# Interface changes in a nanobody designed against a Bacillus spore coat protein

The starting design was a 112-residue nanobody (VHH) that sat mainly against loops of a spore coat protein from an unclassified Bacillus, using all three CDRs and part of its framework.

Target sequence: MVNYINKPQSSLYTILEMIREKKEVIPFCLITPNGNLFNTVSVNGRFGTVYSPVFTMKELDRESGCLVLNVLIPVDMEGCPVEIGSDLYSLLFTKDHITMNVDCLCGIIPLPPELINRYLPIPEPKCK

Starting nanobody: EVQLVESGGGLVQAGGSLRLSCVASGITIDDNALAWYRQPPGNERDWVATIGLQRINYADSVKGRFTVSRDNAKNTLYLQMNSLEPEDTATYYCWDQQDGIWGQGTLVTVSS

A model of the two together, with the target as the first chain:
């Protein structure tokens, strides 16, 4: 059989499977072929419209290459959305998810699992 | 409609124990980040503990004495409070971090 199994799926799928097999949910960013972080939109009543580059894995179907991602919102200590390279304090879980094909991705950046739903000292956000 | 309802507060002697409950309706709490906060009389709300998808964290002042747990079948969050001290006197609130929803609170009074 050569269904050309060496196509670009080998290393990224391996990393995603390793993340799936972890006992702890691993948040991560994804890199697109042009070197940018993949962002998606989250629309919710708490923050309005927010773009986020942070995900956790919900499902991975290796046969189809479908990757279902939960969307997290990176926030500072006041619960305000921030960029990853700024005052990142917590990663807030949303109910949003997005489906994409793994073949659209070039890389993955794992983030510390401790950030997922890290407590907010100021429970009500002051951002506007 | 999302609601959180706390119960189990009351008057207890120092050294005693109480178990608080927070029953959720309008949501399933399986994956939600939920927390306990408390407001001592005349003071601001303070964080007590958070239970999330994979981690439970406690404020230093309650670590080792308080335990958070959840029962997904009953859609309920618990706070087991042991070795209570007078400074634990407060109104205890359940908080849904994702939706920004508070419960109404349950009063705990610890007498010396």
């Amino acid at each position: 059989m050569v269904n050309y199994i060496n196509k670009p799926q080998s290393s990224l799928y391996t990393i995603l499977e390793m993340i799936r097999e972890k006992k702890e949910v691993i948040p991560f960013c994804l890199i697109t072929p042009n070197g940018n972080l993949f962002n998606t939109v989250s629309v919710n009543g708490r923050f309005g419209t927010v773009y986020s580059p942070v995900f956790t894995m919900k499902e991975l179907d290796r046969e189809s290459g479908c990757l279902v991602l939960n969307v997290l919102i990176p926030v500072d200590m006041e619960g305000c959305p921030v960029e990853i390279g700024s005052d990142l304090y917590s990663l807030l879980f949303t109910k949003d998810h997005i489906t994409m094909n793994v073949d659209c991705l070039c890389g993955i950046i794992p983030l510390p699992p401790e950030l997922i739903n890290r407590y907010l000292p100021i429970p009500e956000p002051k951002c506007k | 409609e999302v609601q959180l309802v706390e119960s189990g507060g009351g008057l207890v002697q120092a050294g005693g124990s109480l178990r608080l409950s927070c029953v959720a309706s309008g949501i399933t709490i399986d994956d939600n980040a939920l927390a306990w906060y408390r407001q001592p009389p005349g003071n601001e709300r303070d964080w007590v503990a958070t239970i999330g998808l994979q981690r439970i964290n406690y404020a230093d002042s309650v670590k080792g004495r308080f335990t958070v747990s959840r029962d997904n079948a009953k859609n309920t969050l618990y706070l087991q409070m042991n070795s209570l001290e007078p400074e634990d006197t407060a109104t205890y609130y359940c908080w849904d971090q994702q939706d920004g929803i508070w419960g109404q609170g349950t009063l705990v009074t610890v007498s010396s």

All structures and binding effects were computed, and none was measured. Numbering is sequential along each chain and follows no antibody scheme.

In CDR1, Asn32 hydrogen-bonded to target Lys95, and Ala33 rested against target Asn117. In CDR2, Leu53, Gln54 and Arg55 covered a patch formed by target Glu24, Val25, Phe93 and Glu114. In CDR3, Trp95, Gln97 and Gln98 met target Arg46, Leu92, Phe93 and Pro123. Framework residues Tyr37, Trp47 and Trp102 lined the target loop from Tyr119 to Glu124. Each trial was built on and compared with the template, meaning the best design up to that point.

## 1. Leu53Arg

Leu53Arg, in CDR2, ranked lower than the starting design. Leucine had lain against target Val25 and Phe93, whereas the variant could not be placed reliably. A charged guanidinium group was probably a poor match for this nonpolar patch.

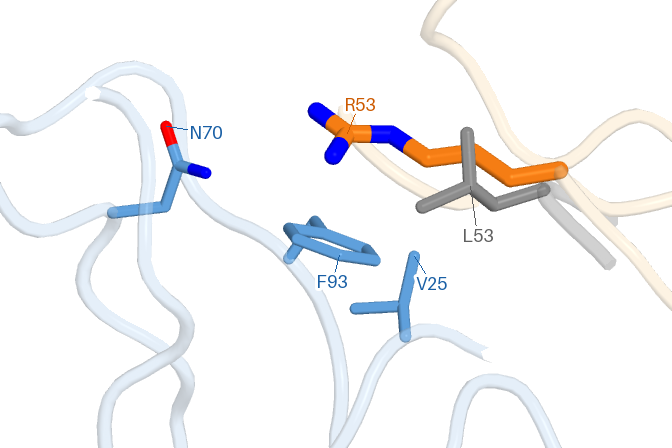
Leu53Arg is shown with the old side chain in gray, the new one in orange, and target Val25, Asn70 and Phe93 in blue. Dashes in these pictures mark polar contacts in a single prediction; the text goes by what most predictions agree on, which may be fewer bonds.

## 2. Arg55Lys

The predicted effect of Arg55Lys, in CDR2, was negative. Arginine had formed a salt bridge with target Glu24 and leaned on Glu114; with lysine, the binding mode was uncertain. Since the charge was preserved, arginine's reach or broader hydrogen-bonding group may have mattered.

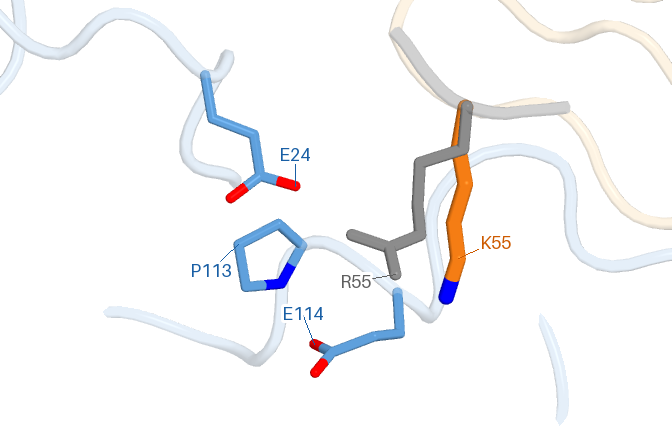
Arg55Lys is overlaid on the earlier design's pose, beside target Glu24, Pro113 and Glu114.

## 3. Trp95Ser

Trp95Ser, in CDR3, came out behind in the prediction. The indole had pressed against target Arg46 and Pro123, and no dependable arrangement emerged without it. Serine was presumably too small to replace that surface.

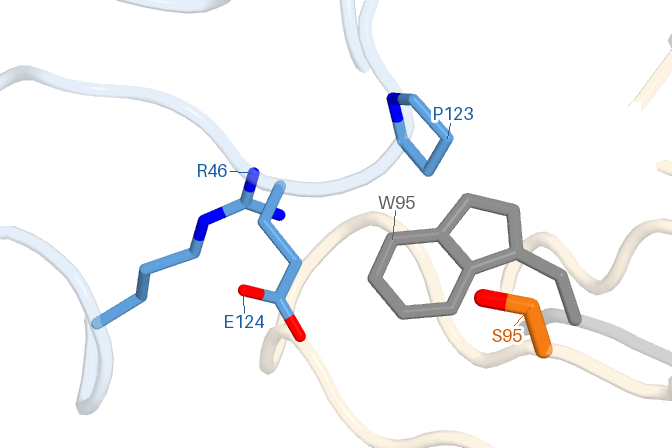
Trp95Ser appears with target Arg46, Pro123 and Glu124.

## 4. Gln54Phe + Gln97Phe

Gln54Phe + Gln97Phe, spanning CDR2 and CDR3, was inferior by the score. Gln54 had contacted target Glu24 and Val25, hydrogen-bonding to the latter's backbone. Gln97 had rested on target Leu92 and bonded to Arg46 through its own backbone. The variant's placement was unresolved. Rigid nonpolar rings may have fitted poorly, but the two changes could not be separated.

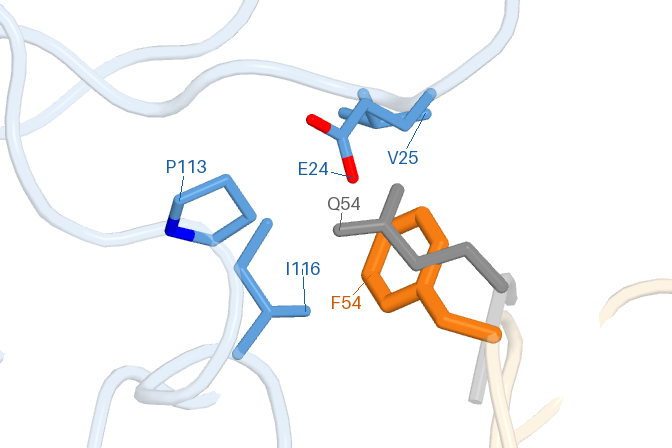
Gln54Phe is drawn among target Glu24, Val25, Pro113 and Ile116.

## 5. Gln97Glu

Gln97Glu, in CDR3, ranked higher and became the template. Glutamate kept the backbone hydrogen bond to target Arg46 and the contact with Leu92, and also reached Leu120. Its negative charge may have suited the nearby arginine, although no salt bridge was seen.

Elsewhere, binder Trp95 gained contact with target Pro125. Binder Ala33 parted from target Asn117, and target Val25 lost both its contact with binder Leu53 and its hydrogen bond from Gln54.

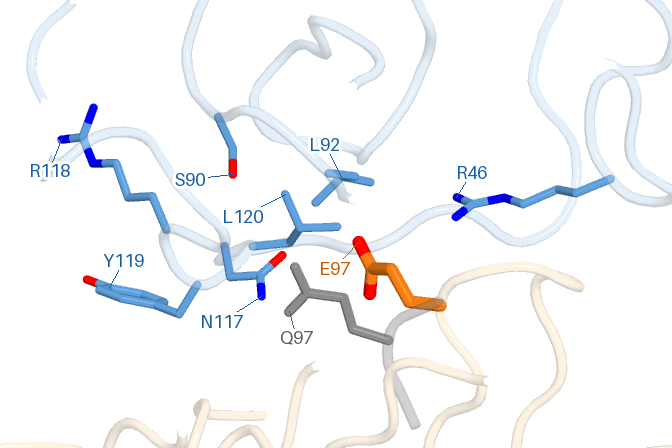
Gln97Glu is shown with surrounding target residues, including Arg46, Leu92 and Leu120.

## 6. Asn32Lys

Asn32Lys, in CDR1, had a strongly negative predicted effect. Asparagine had hydrogen-bonded to target Lys95, and the variant found no convincing position. Lysine likely removed a hydrogen-bond acceptor while bringing two positive charges together.

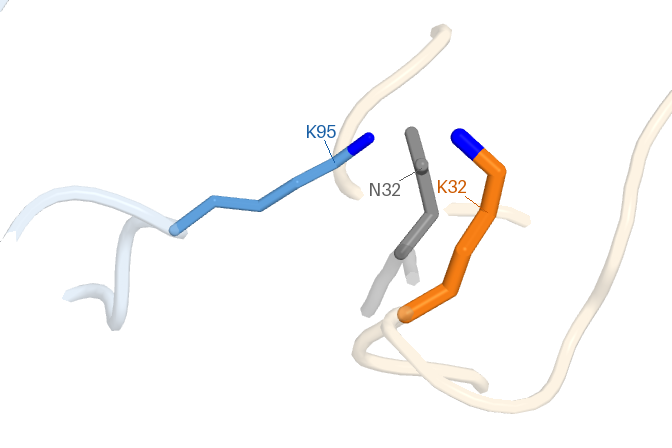
Asn32Lys appears beside target Lys95.

## 7. Asn57Gln + Gln98Glu

Asn57Gln + Gln98Glu came out ahead in the prediction, and both changes were carried forward. In CDR2, Asn57 had lacked a consistent partner, while Gln57 grazed target Asn117. In CDR3, Gln98 had only brushed the target around Arg46, Phe93 and Lys95, while Glu98 formed a salt bridge with that lysine.

Binder Arg55 also gained a hydrogen bond to the target Ile116 backbone, Trp102 reached target Pro125, and Gln54 loosened from target Val25. The charge pair offered a plausible explanation, but neither change was tested alone.

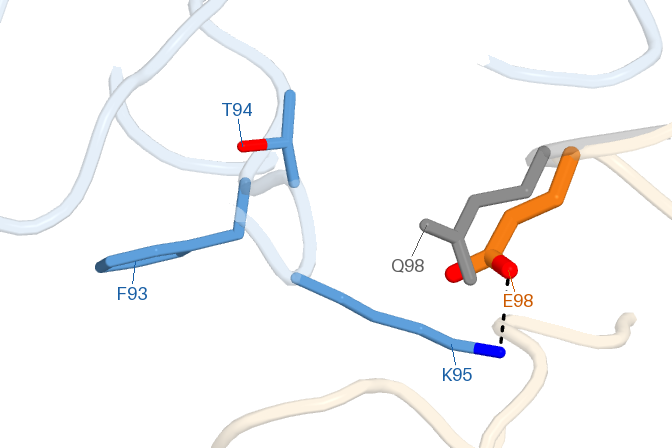
Gln98Glu is drawn with target Phe93, Thr94 and Lys95.

## 8. Asp31Glu

Asp31Glu, in CDR1, ranked about level with the template and was not adopted. Both acids made only glancing contact with target Lys95, although binder Gln54 settled back against target Val25. An extra methylene apparently mattered little at this edge.

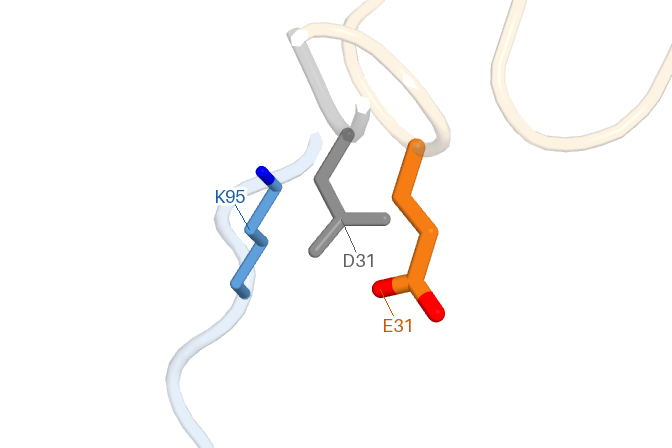
Asp31Glu is shown next to target Lys95.

## 9. Gly100Phe

With Gly100Phe in CDR3, the design fell far behind in the prediction. Glycine had skimmed target Arg46 and Pro125, and the variant could not be positioned with confidence. The added side chain may have crowded this gap or disturbed a backbone conformation that depended on glycine.

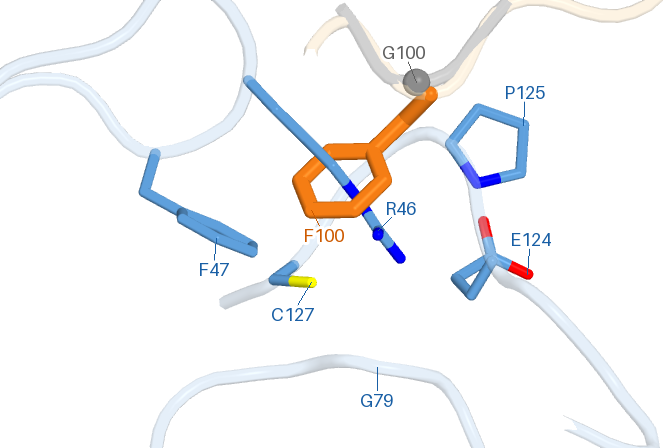
Gly100Phe is overlaid on the earlier design's pose, near target residues including Arg46, Phe47 and Pro125.

## 10. Trp95Phe

By the score, Trp95Phe in CDR3 was inferior. Tryptophan had spanned target Arg46, Pro123 and Pro125, but phenylalanine retained only Pro123, and binder Glu97 lost contact with target Leu92. Together with the serine result, this suggested that the site needed the full breadth of the indole.

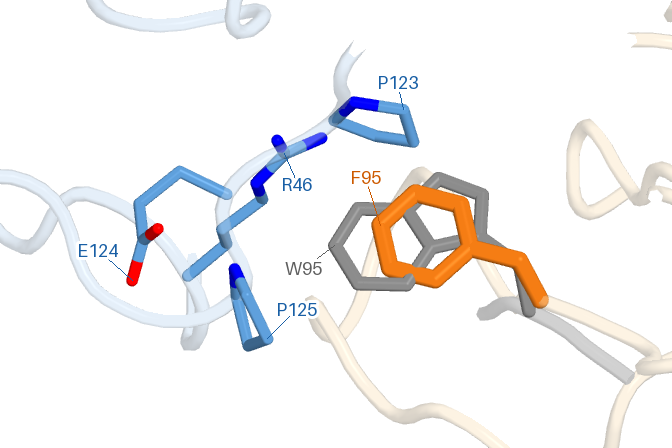
Trp95Phe appears with target Arg46, Pro123, Glu124 and Pro125.

## 11. Gly100Ser

Gly100Ser ranked far lower than the template. Glycine's light contact with target Arg46 and Pro125 gave way to a poorly defined complex. That even a small polar residue was costly pointed to very limited room or a need for glycine's backbone freedom in CDR3.

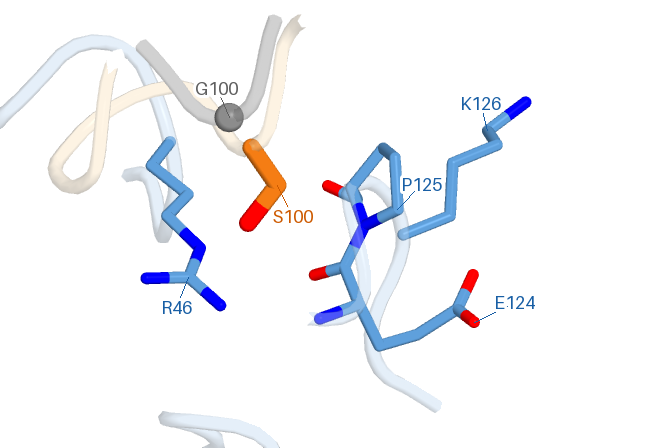
Gly100Ser is superimposed on the earlier design's pose, with target Arg46, Glu124, Pro125 and Lys126.

## 12. Asp31Gln + Gly100Tyr

The predicted effect of Asp31Gln + Gly100Tyr was strongly negative. Asp31 had lain at the fringe of target Lys95, and Gly100 just within reach of target Arg46 and Pro125. No trustworthy contacts could be assigned afterward. Earlier trials made the loss of glycine the likelier cause, although removing the CDR1 charge may have contributed.

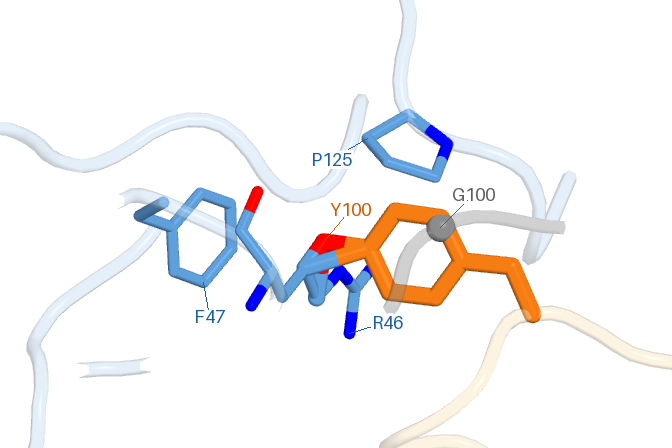
Gly100Tyr is drawn with target Arg46, Phe47 and Pro125.

## 13. Glu97Phe

Glu97Phe, in CDR3, was far inferior by the score. Glutamate had lain against target Leu92 and Leu120, with its backbone bonded to Arg46, while the variant had no reliable orientation. Despite the neighboring leucines, the site seemed to prefer a flexible polar side chain, consistent with trial 4.

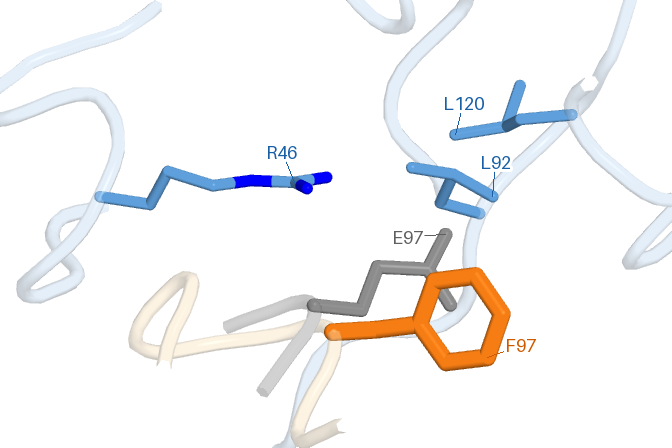
Glu97Phe is shown among target Arg46, Leu92 and Leu120.

## 14. Gly100Lys

Gly100Lys came out far behind in the prediction. Glycine had made marginal contact with target Arg46 and Pro125, and lysine left the complex uncertain. Repulsion from the arginine was possible, but the similar results with uncharged residues favored loss of glycine as the common cause.

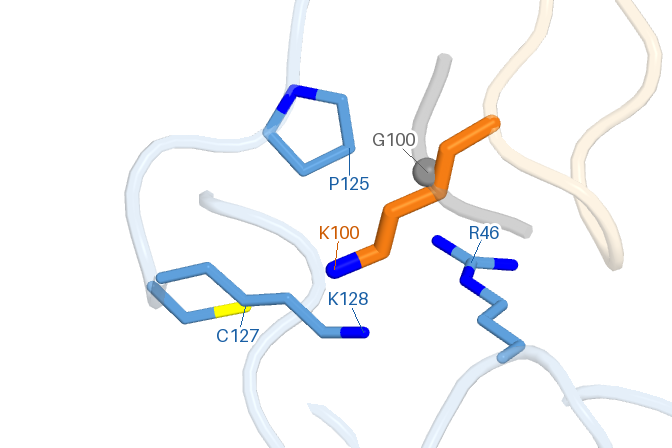
Gly100Lys appears with target Arg46, Pro125, Cys127 and Lys128.

## 15. Gln54Asn

Gln54Asn, in CDR2, had a strongly positive predicted effect and gave the new template. Glutamine had been only loosely associated with target Val25, Phe93 and Ile116. Asparagine nestled against target Glu24 and Val25 and restored the hydrogen bond to the Val25 backbone.

Binder Leu53 regained target Val25 and bonded through its backbone to target Asn117, against which binder Ala33 rested again. Binder Arg55 gave up its bond to target Ile116. The shorter amide probably let CDR2 seat more closely.

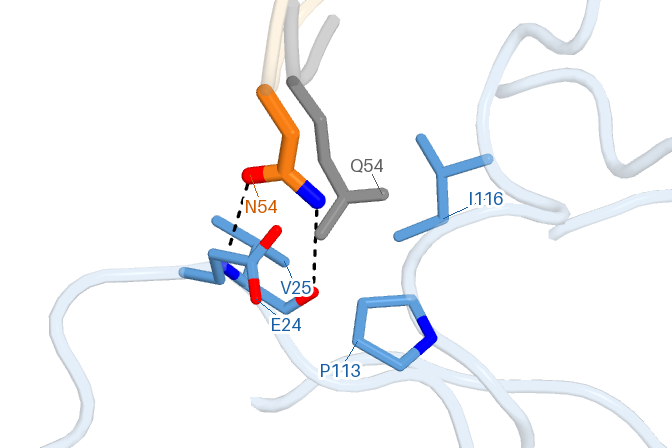
Gln54Asn is shown with the old binder laid onto the new pose, beside target Glu24, Val25, Pro113 and Ile116.

## 16. Gly52Thr

Gly52Thr, in CDR2, ranked far lower. Either residue only grazed target Asn117, but the nanobody shifted. Binder Ala33 lost target Asn117, and Leu53 left target Val25 and Phe93.

New hydrogen bonds, from the Asp30 backbone to target Lys95 and from Arg55 to the target Ile116 backbone, did not compensate, nor did a salt bridge from Glu97 to target Arg46. The branched threonine may have displaced CDR2 from its hydrophobic patch.

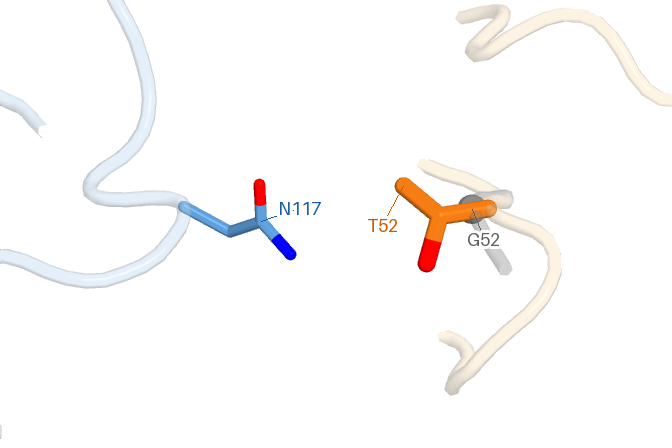
Gly52Thr is shown near target Asn117, with the old binder laid onto the new pose.

## The final design and the target's preferences

The best design came from trial 15 and carried Gln54Asn + Asn57Gln + Gln97Glu + Gln98Glu. It ranked far higher than the start, and its interface was predicted with confidence.

Final nanobody: EVQLVESGGGLVQAGGSLRLSCVASGITIDDNALAWYRQPPGNERDWVATIGLNRIQYADSVKGRFTVSRDNAKNTLYLQMNSLEPEDTATYYCWDEEDGIWGQGTLVTVSS

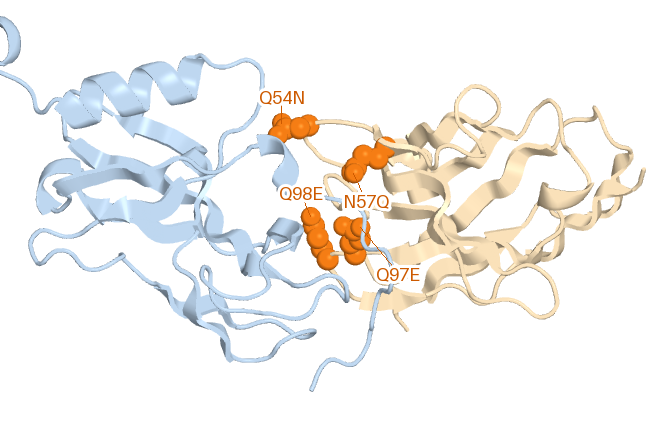
The final complex is shown with the target in pale blue, the binder in pale orange, and side chains differing from the start as orange spheres.

In the final model, binder Gln57 hydrogen-bonded to the backbone of target Asn117 and Tyr119 and lay along Arg118 and Tyr119. Binder Glu98 rested on target Phe93, and Arg55 bonded to the target Glu114 backbone. Neither showed its earlier salt bridge, so those charge pairs remained tentative explanations.

The predictions favored a binder that covered the target's proline-rich loop with a broad indole at position 95, supported by framework Tyr37, Trp47 and Trp102, which were never varied. In CDR2, they favored nonpolar Leu53 against target Val25 and Phe93, a short amide at 54 for the Val25 backbone, and arginine over lysine at 55. They also favored Asn32 facing target Lys95, acidic Glu97 near target Arg46, and Gln57 with Glu98 as a pair, while position 31 accepted either acid. The binder changes they disfavored were a positive charge at 32 or 53, a smaller residue at 95, phenylalanine at 97, and every tested replacement of Gly52 or Gly100.